Engineer: The target is the bacterial ribonuclease VapC: MIAVDTNILVHAHRRDSEFHARAVPKVKALAEGRAAWAIPWPCVHEFFSVATHPRVYAPPSSTADAIGQIDAWLGSPSLVLLGEAESHWQVLRKSLEAGKVTGPLVHDARIAALCAAHGVRELWSMDRDFSRFPELTVRNPLRD

The starting minibinder is: MIKDNFEALMRGDEDWDEVFEELAKFVTEDFPEQGEGISPDMSREEAKRAFAKALVRLGLIER

Predicted starting complex, target first:
């Protein structure tokens, strides 16, 4: 199962991104495929915030546009949203210890722990700072 | 736009402090999780790395 990080989702959504043409077919292949794919819940919130932000995009996506995009992904029968269950602390604690995580790295650990808790071993992201979490393979699908 | 401010930060121009304040305000006020590593006491090299990571994570630049 492959999880998709915020930055990939933003590029797939914004037609004015220089990476849009590469991101769309990658996400489309996951969404239309039979294999399960995932979005961590924190990445849904972050996507919405970035896509609708007036200082990031001119014009920003409207509330309706961003909701419509999320609804389109949720229309994929193979999509799994990764949420924190009641036992999530046991997984997060292990990730914090193994990665020797401090400070703002906790936000990366949250994503890694969500993946681990749901058996997700691959994350698509342009952010390579997940090396502290060796059980998670991070790949940038937008590289040539 | 944020990308222009980031490019100015990377160049290290004479308006560094103004550019730093604009980027820091954007990241810390609108994206507090990404802004937790930003402080006014950072060296210029620390600031470049911190803003690059934040903007890559938000999907605003490629690294």
């Amino acid at each position: 199962m492959i999880a998709v990080d915020t930055n990939i989702l933003v590029h797939a959504h914004r037609r004015d991104s220089e990476f849009h043409a590469r991101a769309v077919p990658k996400v489309k292949a996951l969404a239309e495929g039979r294999a399960a794919w995932a979005i961590p819940w924190p990445c849904v919130h972050e996507f919405f915030s970035v896509a609708t932000h007036p200082r990031v995009y001119a014009p920003p996506s409207s509330t309706a546009d961003a909701i419509g995009q999320i609804d389109a992904w949720l229309g994929s029968p193979s999509l799994v949203l990764l949420g924190e269950a009641e036992s999530h602390w046991q997984v997060l604690r292990k990730s914090l210890e193994a990665g020797k995580v401090t400070g703002p790295l906790v936000h990366d650990a949250r994503i890694a722990a969500l993946c681990a808790a749901h058996g997700v071993r691959e994350l698509w992201s342009m952010d390579r700072d997940f090396s502290r979490f060796p059980e998670l393979t991070v790949r940038n699908p937008l590289r040539d | 736009m944020i990308k222009d401010n980031f490019e100015a930060l990377m160049r290290g121009d004479e308006d560094w402090d103004e550019v730093f304040e604009e980027l820091a305000k954007f990241v810390t006020e609108d994206f507090p999780e990404q802004g937790e590593g930003i402080s006014p006491d950072m060296s210029r090299e620390e600031a470049k790395r911190a803003f690059a990571k934040a903007l890559v994570r938000l999907g605003l630049i490629e690294r």

Analyst: All structures and binding changes discussed here are computed predictions, not experimental observations.

Engineer: Is E22K+F31N in the binder good or bad for binding?

Analyst: Bad, by prediction. In the starting design, binder E22 forms a salt bridge with target R55, and binder F31 rests against target S49, V50 and H53. Lysine would bring a like charge toward R55, and asparagine lacks the broad hydrophobic ring. Either could hurt, but the mutant cannot be placed reliably on the target, so its contacts are unknown.

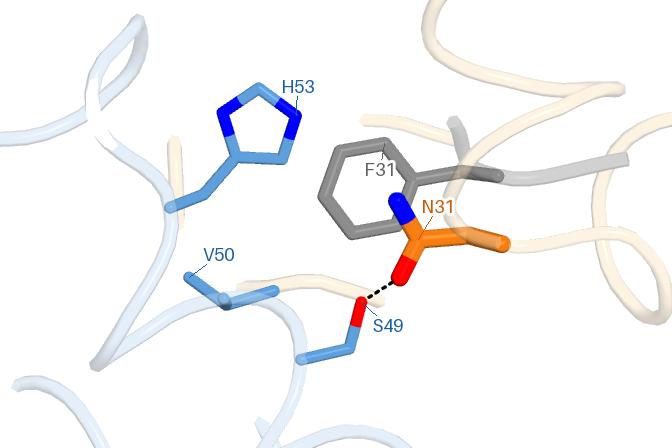
Binder edit F31N beside target S49, V50 and H53, with the old side chain gray, the new one orange and target residues blue. The close-ups each come from a single predicted structure, whose polar contacts are dashed; the text follows the consensus of the predictions, so the two can differ.

Engineer: Does E22L+E36R bring about stronger binding than the starting design has?

Analyst: No, predicted binding is about the same, so neither edit is kept. Binder L22 only grazes target R55, giving up the salt bridge. Binder E36 lies against target P104 and hydrogen-bonds to H107, whereas R36 finds no lasting partner. Those glutamate contacts appear dispensable here, unless the edits offset each other.

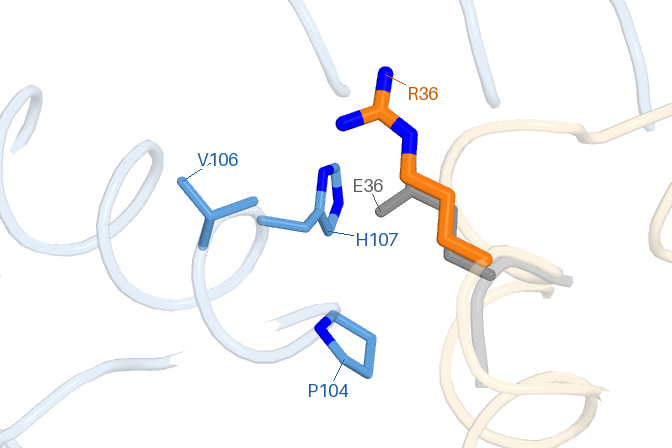
Binder edit E36R with target P104, V106 and H107.

Engineer: Quick sanity check on E62L: gain, loss, or wash?

Analyst: A predicted wash, and the starting design stays. Leucine keeps the contact with target F19 and M126 and removes a negative charge near target E18. That relief might be expected to help, but binder E36 also loses its hydrogen bond to target H107, which may cancel any benefit.

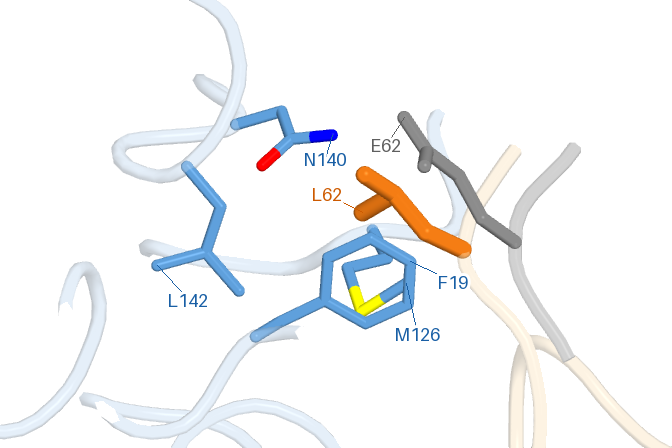
Binder edit E62L with target F19, M126, N140 and L142.

Engineer: Might the K3N mutant be expected to bind the target more poorly?

Analyst: Yes, poorer binding is expected. K3, in the binder's first helix, forms a salt bridge with target E18 that a neutral asparagine cannot make. The mutant's modelled placement is too uncertain, however, to show whether that is the cause.

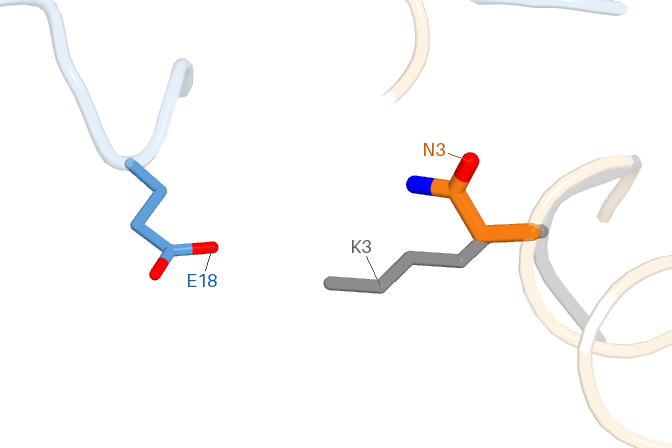
Binder edit K3N with target E18.

Engineer: Does I61V impair binding to the target?

Analyst: No, predicted binding is left about as it is, and the edit is not kept. Binder I61 only brushes target M126, and the shorter valine has no persistent contact, so this loop side chain probably contributes little. Elsewhere, binder K53 gains a hydrogen bond to the backbone of target D129, while binder R57 loses its salt bridge to target D108.

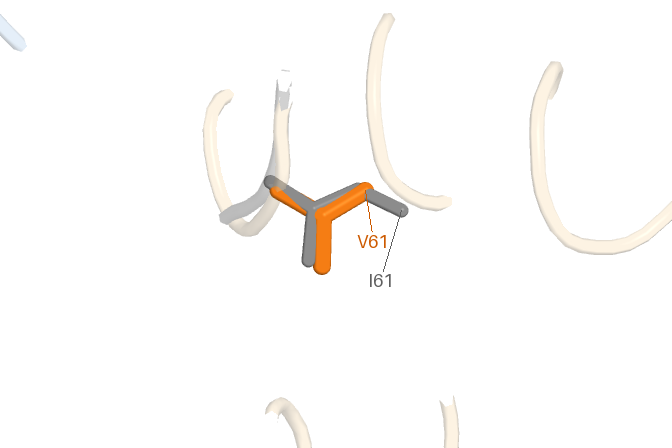
Binder edit I61V, with no target residue near enough to be drawn.

Engineer: Does the Q34L mutant lose affinity for the target?

Analyst: No, it is predicted to gain affinity, and it becomes the best design so far. The contacts do not explain why. Binder Q34 hydrogen-bonds to target E46, which leucine hardly reaches, and the salt bridge from binder K3 to target E18 also disappears.

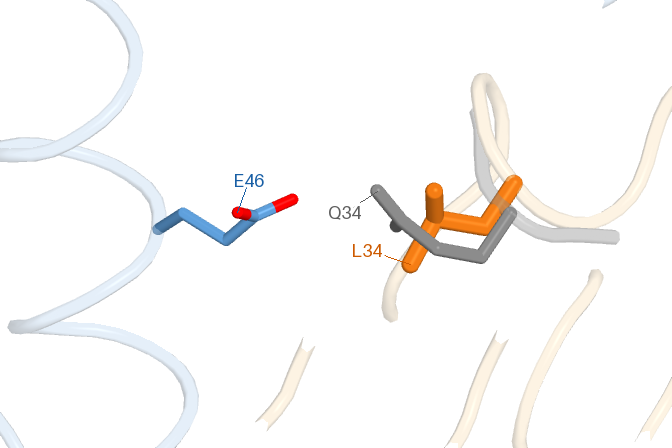
Binder edit Q34L with target E46.

Engineer: On top of Q34L, is L60I good or bad for binding?

Analyst: Good, in the prediction, so Q34L+L60I is now the best design so far. Both side chains sit in a binder loop against target V56. Isoleucine branches closer to the backbone, so it may fit that hydrophobic spot better or steady the loop. That is only an inference, since no new contact appears and binder G59 loses a backbone hydrogen bond to target H11.

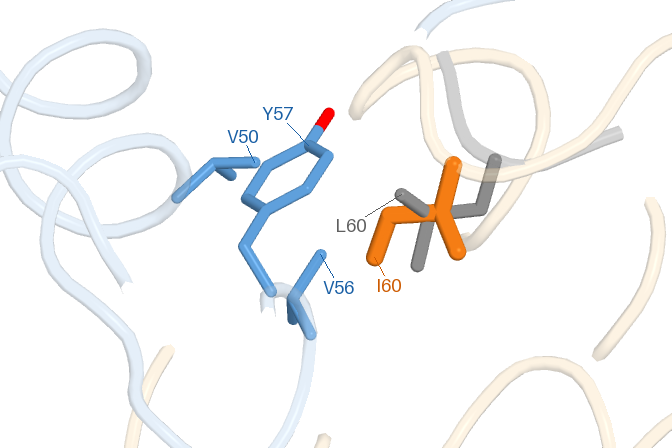
Binder edit L60I with target V50, V56 and Y57.

Engineer: Does L34Q+E62S bring about stronger binding than that of the best design so far?

Analyst: Yes, stronger binding is predicted. Restoring binder Q34 restores its hydrogen bond to target E46. Binder S62 gives up glutamate's salt bridge to target R143 and its contact with M126, but stays against target F19 and hydrogen-bonds to E18. A small neutral hydroxyl plausibly suits that acidic neighbour, though the credit cannot be divided between the edits. The best design so far is now the start plus L60I+E62S.

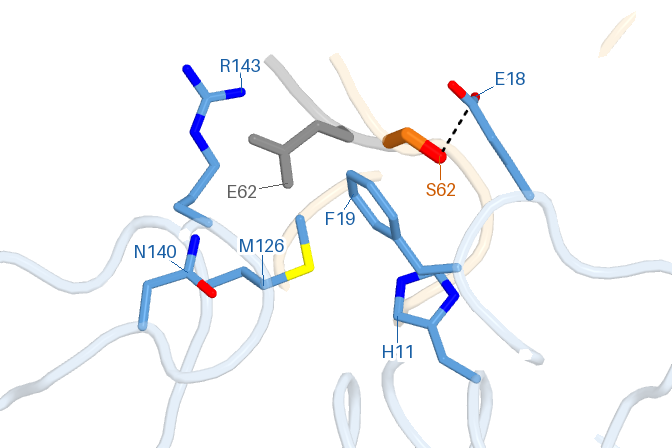
Binder edit E62S with target H11, E18, F19, M126, N140 and R143.

Engineer: Quick check on Q34L+L58Y: gain, loss, or wash?

Analyst: A large predicted loss. Binder L34 drops the hydrogen bond to target E46. Y58, in the binder's third helix, meets target E46 and V50 as leucine does, but binder F31 loses touch with target S49. Because Q34L alone is favorable in the starting design, suspicion falls on the bulkier tyrosine crowding this patch, although it is not isolated here.

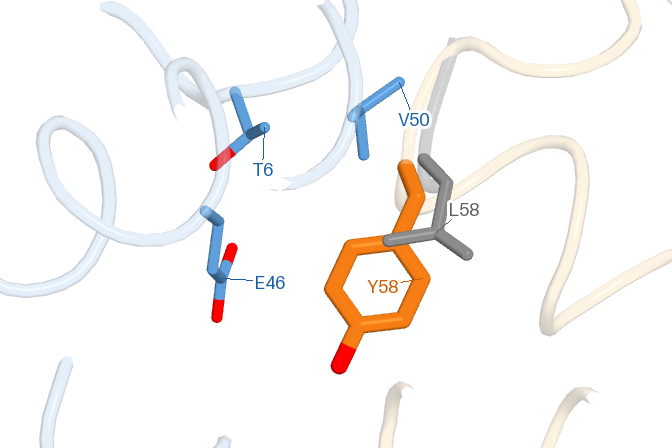
Binder edit L58Y with target T6, E46 and V50.

Engineer: Might F26N+S62M be expected to bind more poorly?

Analyst: Yes, far poorer binding is expected. F26, in the binder's second helix, covers target H53 and V56, while asparagine leaves them and hydrogen-bonds to target R55. Binder M62 lies against target F19 and M126 but lacks serine's hydrogen bond to E18. Either exchange could contribute to the loss.

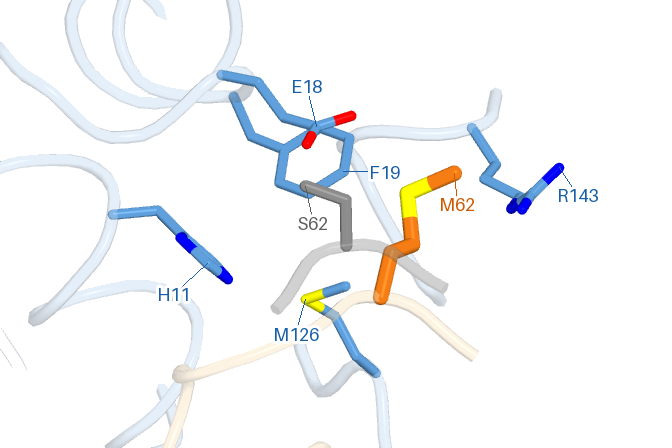
Binder edit S62M with target H11, E18, F19, M126 and R143.

Engineer: Does E33S impair binding?

Analyst: No, it improves predicted binding. Binder E33, in a loop, has a salt bridge to target R110 but also sits near the like charge of target E46. Serine gives up the bridge, hydrogen-bonds to E46 and stays against target H107. Turning a repulsion into a hydrogen bond probably outweighs the lost bridge, and binder M1 also gains contact with target V56 and Y57. E33S joins the best design so far.

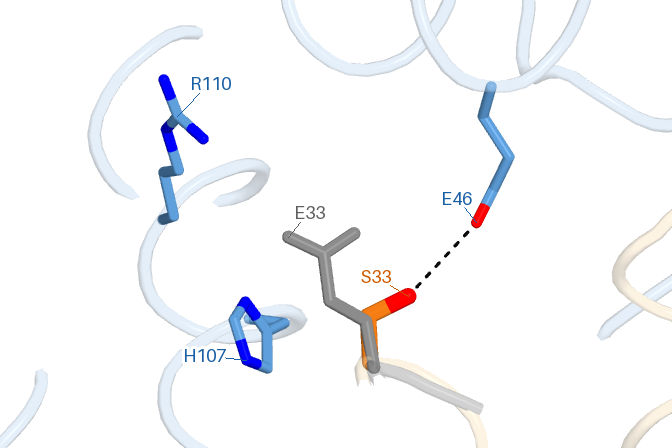
Binder edit E33S with target E46, H107 and R110.

Engineer: Does the I2V+Q34M mutant lose affinity?

Analyst: Yes, it is predicted to. Binder V2 still touches target R55 and keeps the hydrogen bond between their backbones, while binder M34 loses glutamine's hydrogen bond to target E46. Leucine at 34 loses that bond too and is favorable earlier, so the bond alone is an incomplete explanation, and the smaller valine may also matter.

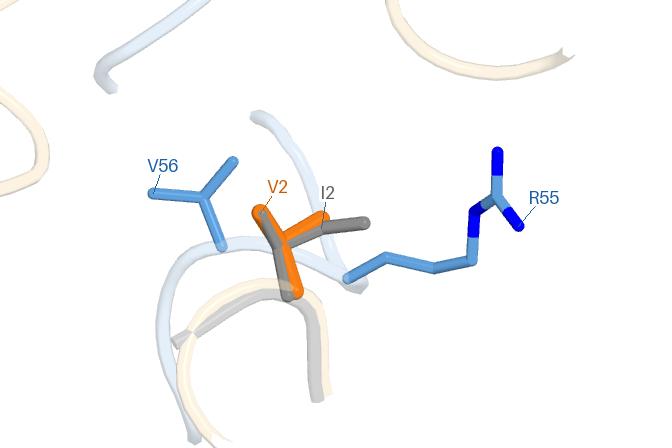
Binder edit I2V with target R55 and V56.

Engineer: Good or bad for binding: F26S?

Analyst: Bad, as modelled. Serine cannot span target H53 and V56 as the phenyl ring does, and it only skims R55. The salt bridge to target R55 also passes from binder E22 to D30, and binder F31 picks up contact with target V56. These adjustments apparently do not make up for the ring.

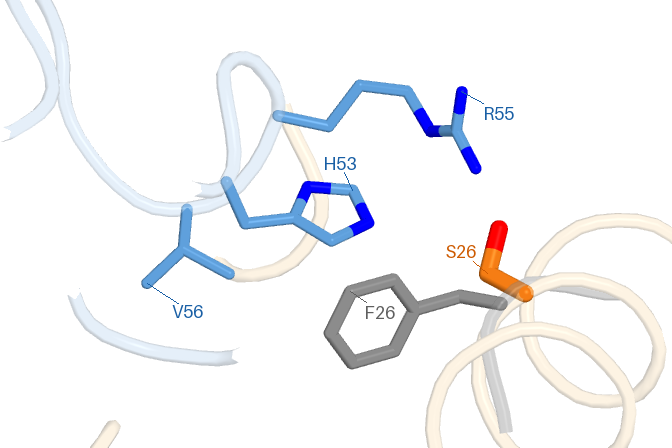
Binder edit F26S with target H53, R55 and V56.

Engineer: Does F26A give stronger binding than the best design so far?

Analyst: No, predicted binding weakens. Alanine likewise loses target H53 and V56, with the same switch of salt bridge partners at R55. Since a small nonpolar residue and a small polar one both fall short, the position probably depends on the size and flat surface of phenylalanine.

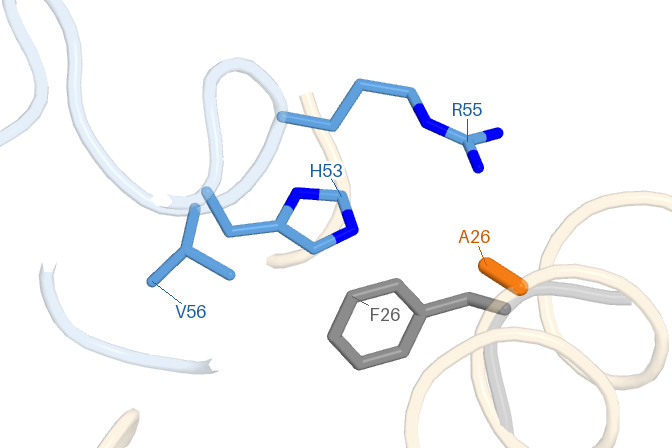
Binder edit F26A with target H53, R55 and V56.

Engineer: Is G35L+E36F a gain, a loss, or a wash?

Analyst: A large computed loss, which the contacts do not explain. Binder position 35 stays at the fringe of target P104, and position 36 still leans on target L105. Glycine allows backbone shapes that leucine disfavors, so loop strain is one possibility, but the phenylalanine could also be responsible.

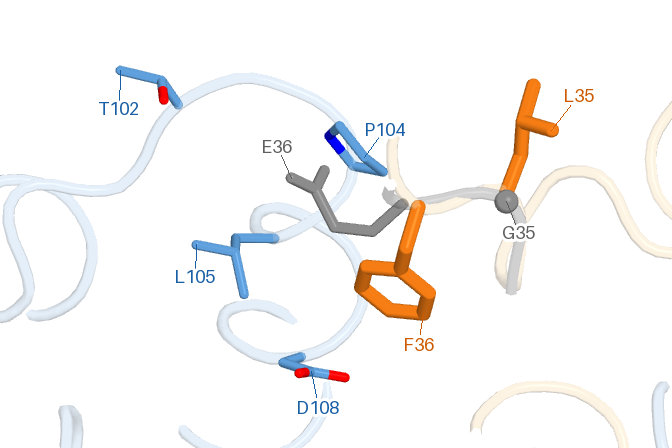
Binder edits G35L+E36F with target T102, P104, L105 and D108.

Engineer: Might F31V+I60V be expected to bind more poorly?

Analyst: Yes, much poorer binding is expected. Binder F31 spreads across target E46, S49, V50 and H53, whereas valine makes only glancing contact with E46 and S49. Binder V60 still meets target V56. The missing ring looks like the main cost, though trimming position 60 may add to it.

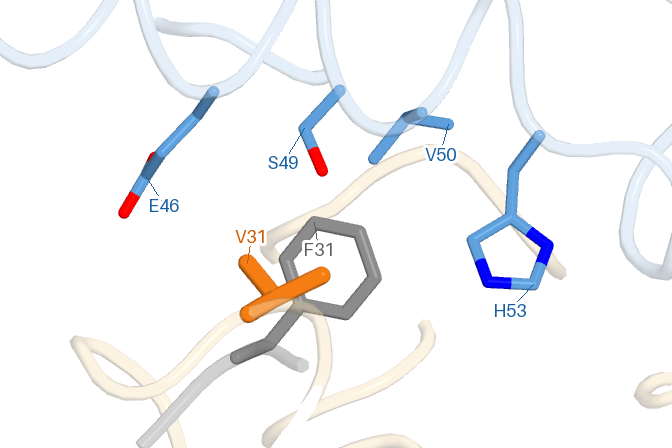
Binder edit F31V with target E46, S49, V50 and H53.

Engineer: Does L58H impair binding?

Analyst: Yes, predicted binding is severely impaired. Histidine stays beside target E46 but loses leucine's hydrophobic contact with target V50. Binder F31 also parts from target H53, and binder Q34 loses its hydrogen bond to E46. Together with the tyrosine mutant, this suggests that the spot suits an aliphatic side chain better than a rigid, more polar ring.

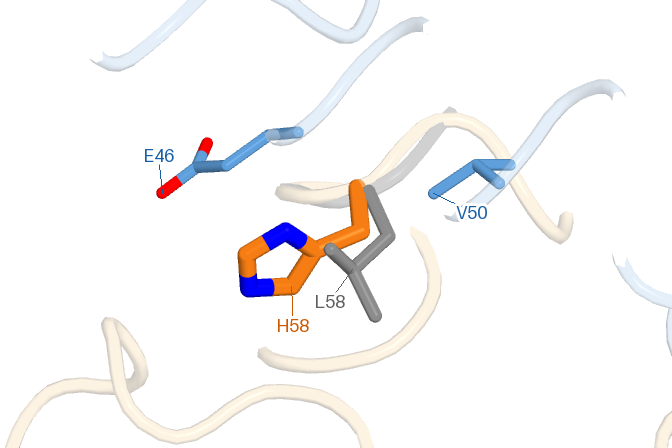
Binder edit L58H with target E46 and V50.

Engineer: Does the I2V+E36D mutant lose affinity?

Analyst: Yes, a great deal of predicted affinity is lost. Binder V2 again keeps its contacts with target R55. Binder D36 leaves target L105 and sits near the like charge of D108, and the salt bridge from binder E22 to target R55 disappears. Repulsion is a plausible cause, but I2V is never seen alone, so its share is unknown.

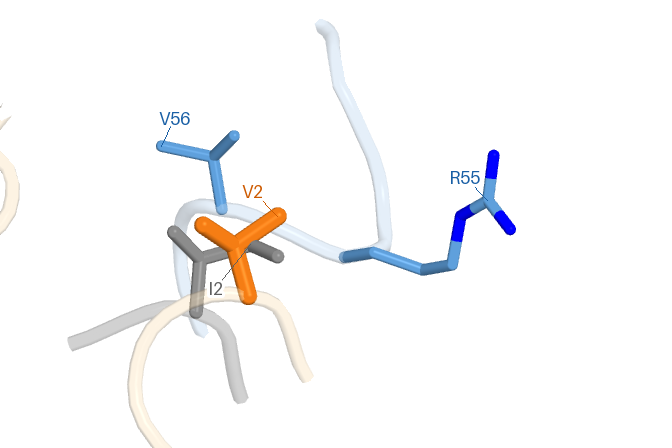
Binder edit I2V with target R55 and V56.

Engineer: Which design comes out best overall?

Analyst: The start plus E33S+L60I+E62S. It is predicted to bind far better than the starting design, and its interface is modelled with confidence. Its sequence is: MIKDNFEALMRGDEDWDEVFEELAKFVTEDFPSQGEGISPDMSREEAKRAFAKALVRLGIISR

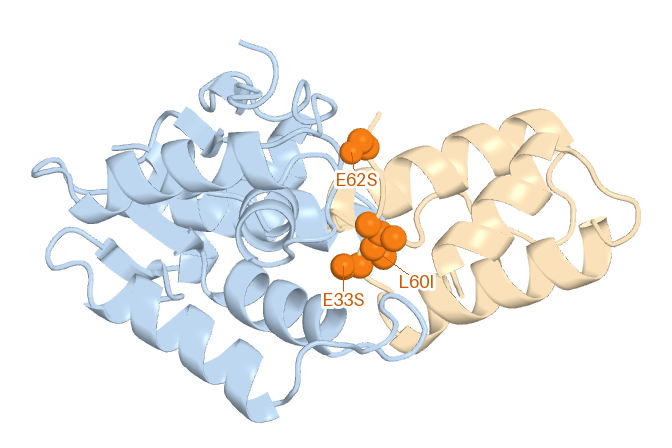
The whole final complex, with the target pale blue, the binder pale orange and the side chains changed by E33S+L60I+E62S as orange spheres.

Engineer: What does this target want from a binder?

Analyst: The predictions favor hydrophobic cover over target V50, H53 and V56, supplied by phenylalanines at binder 26 and 31, leucine at 58 and isoleucine at 60. Beside it, they favor small neutral hydrogen-bond donors facing acidic residues: binder S33 at target E46 and, less certainly, binder S62 at target E18. Position 34 is ambiguous, since both leucine and glutamine appear in improved designs.

The modelled interface also pairs binder K53 and R57 with the target's acidic D108, D127 and D129, and gathers binder M1, I2 and E22 around target R55, though no mutant isolates those positions.

The predictions disfavor shrinking binder F26, putting histidine at 58 and replacing K3 with asparagine. On the weaker evidence of paired edits, they also argue against shrinking F31 or I2, placing tyrosine at 58, loading 35 and 36 with bulky hydrophobic residues, and setting an aspartate at 36 near target D108.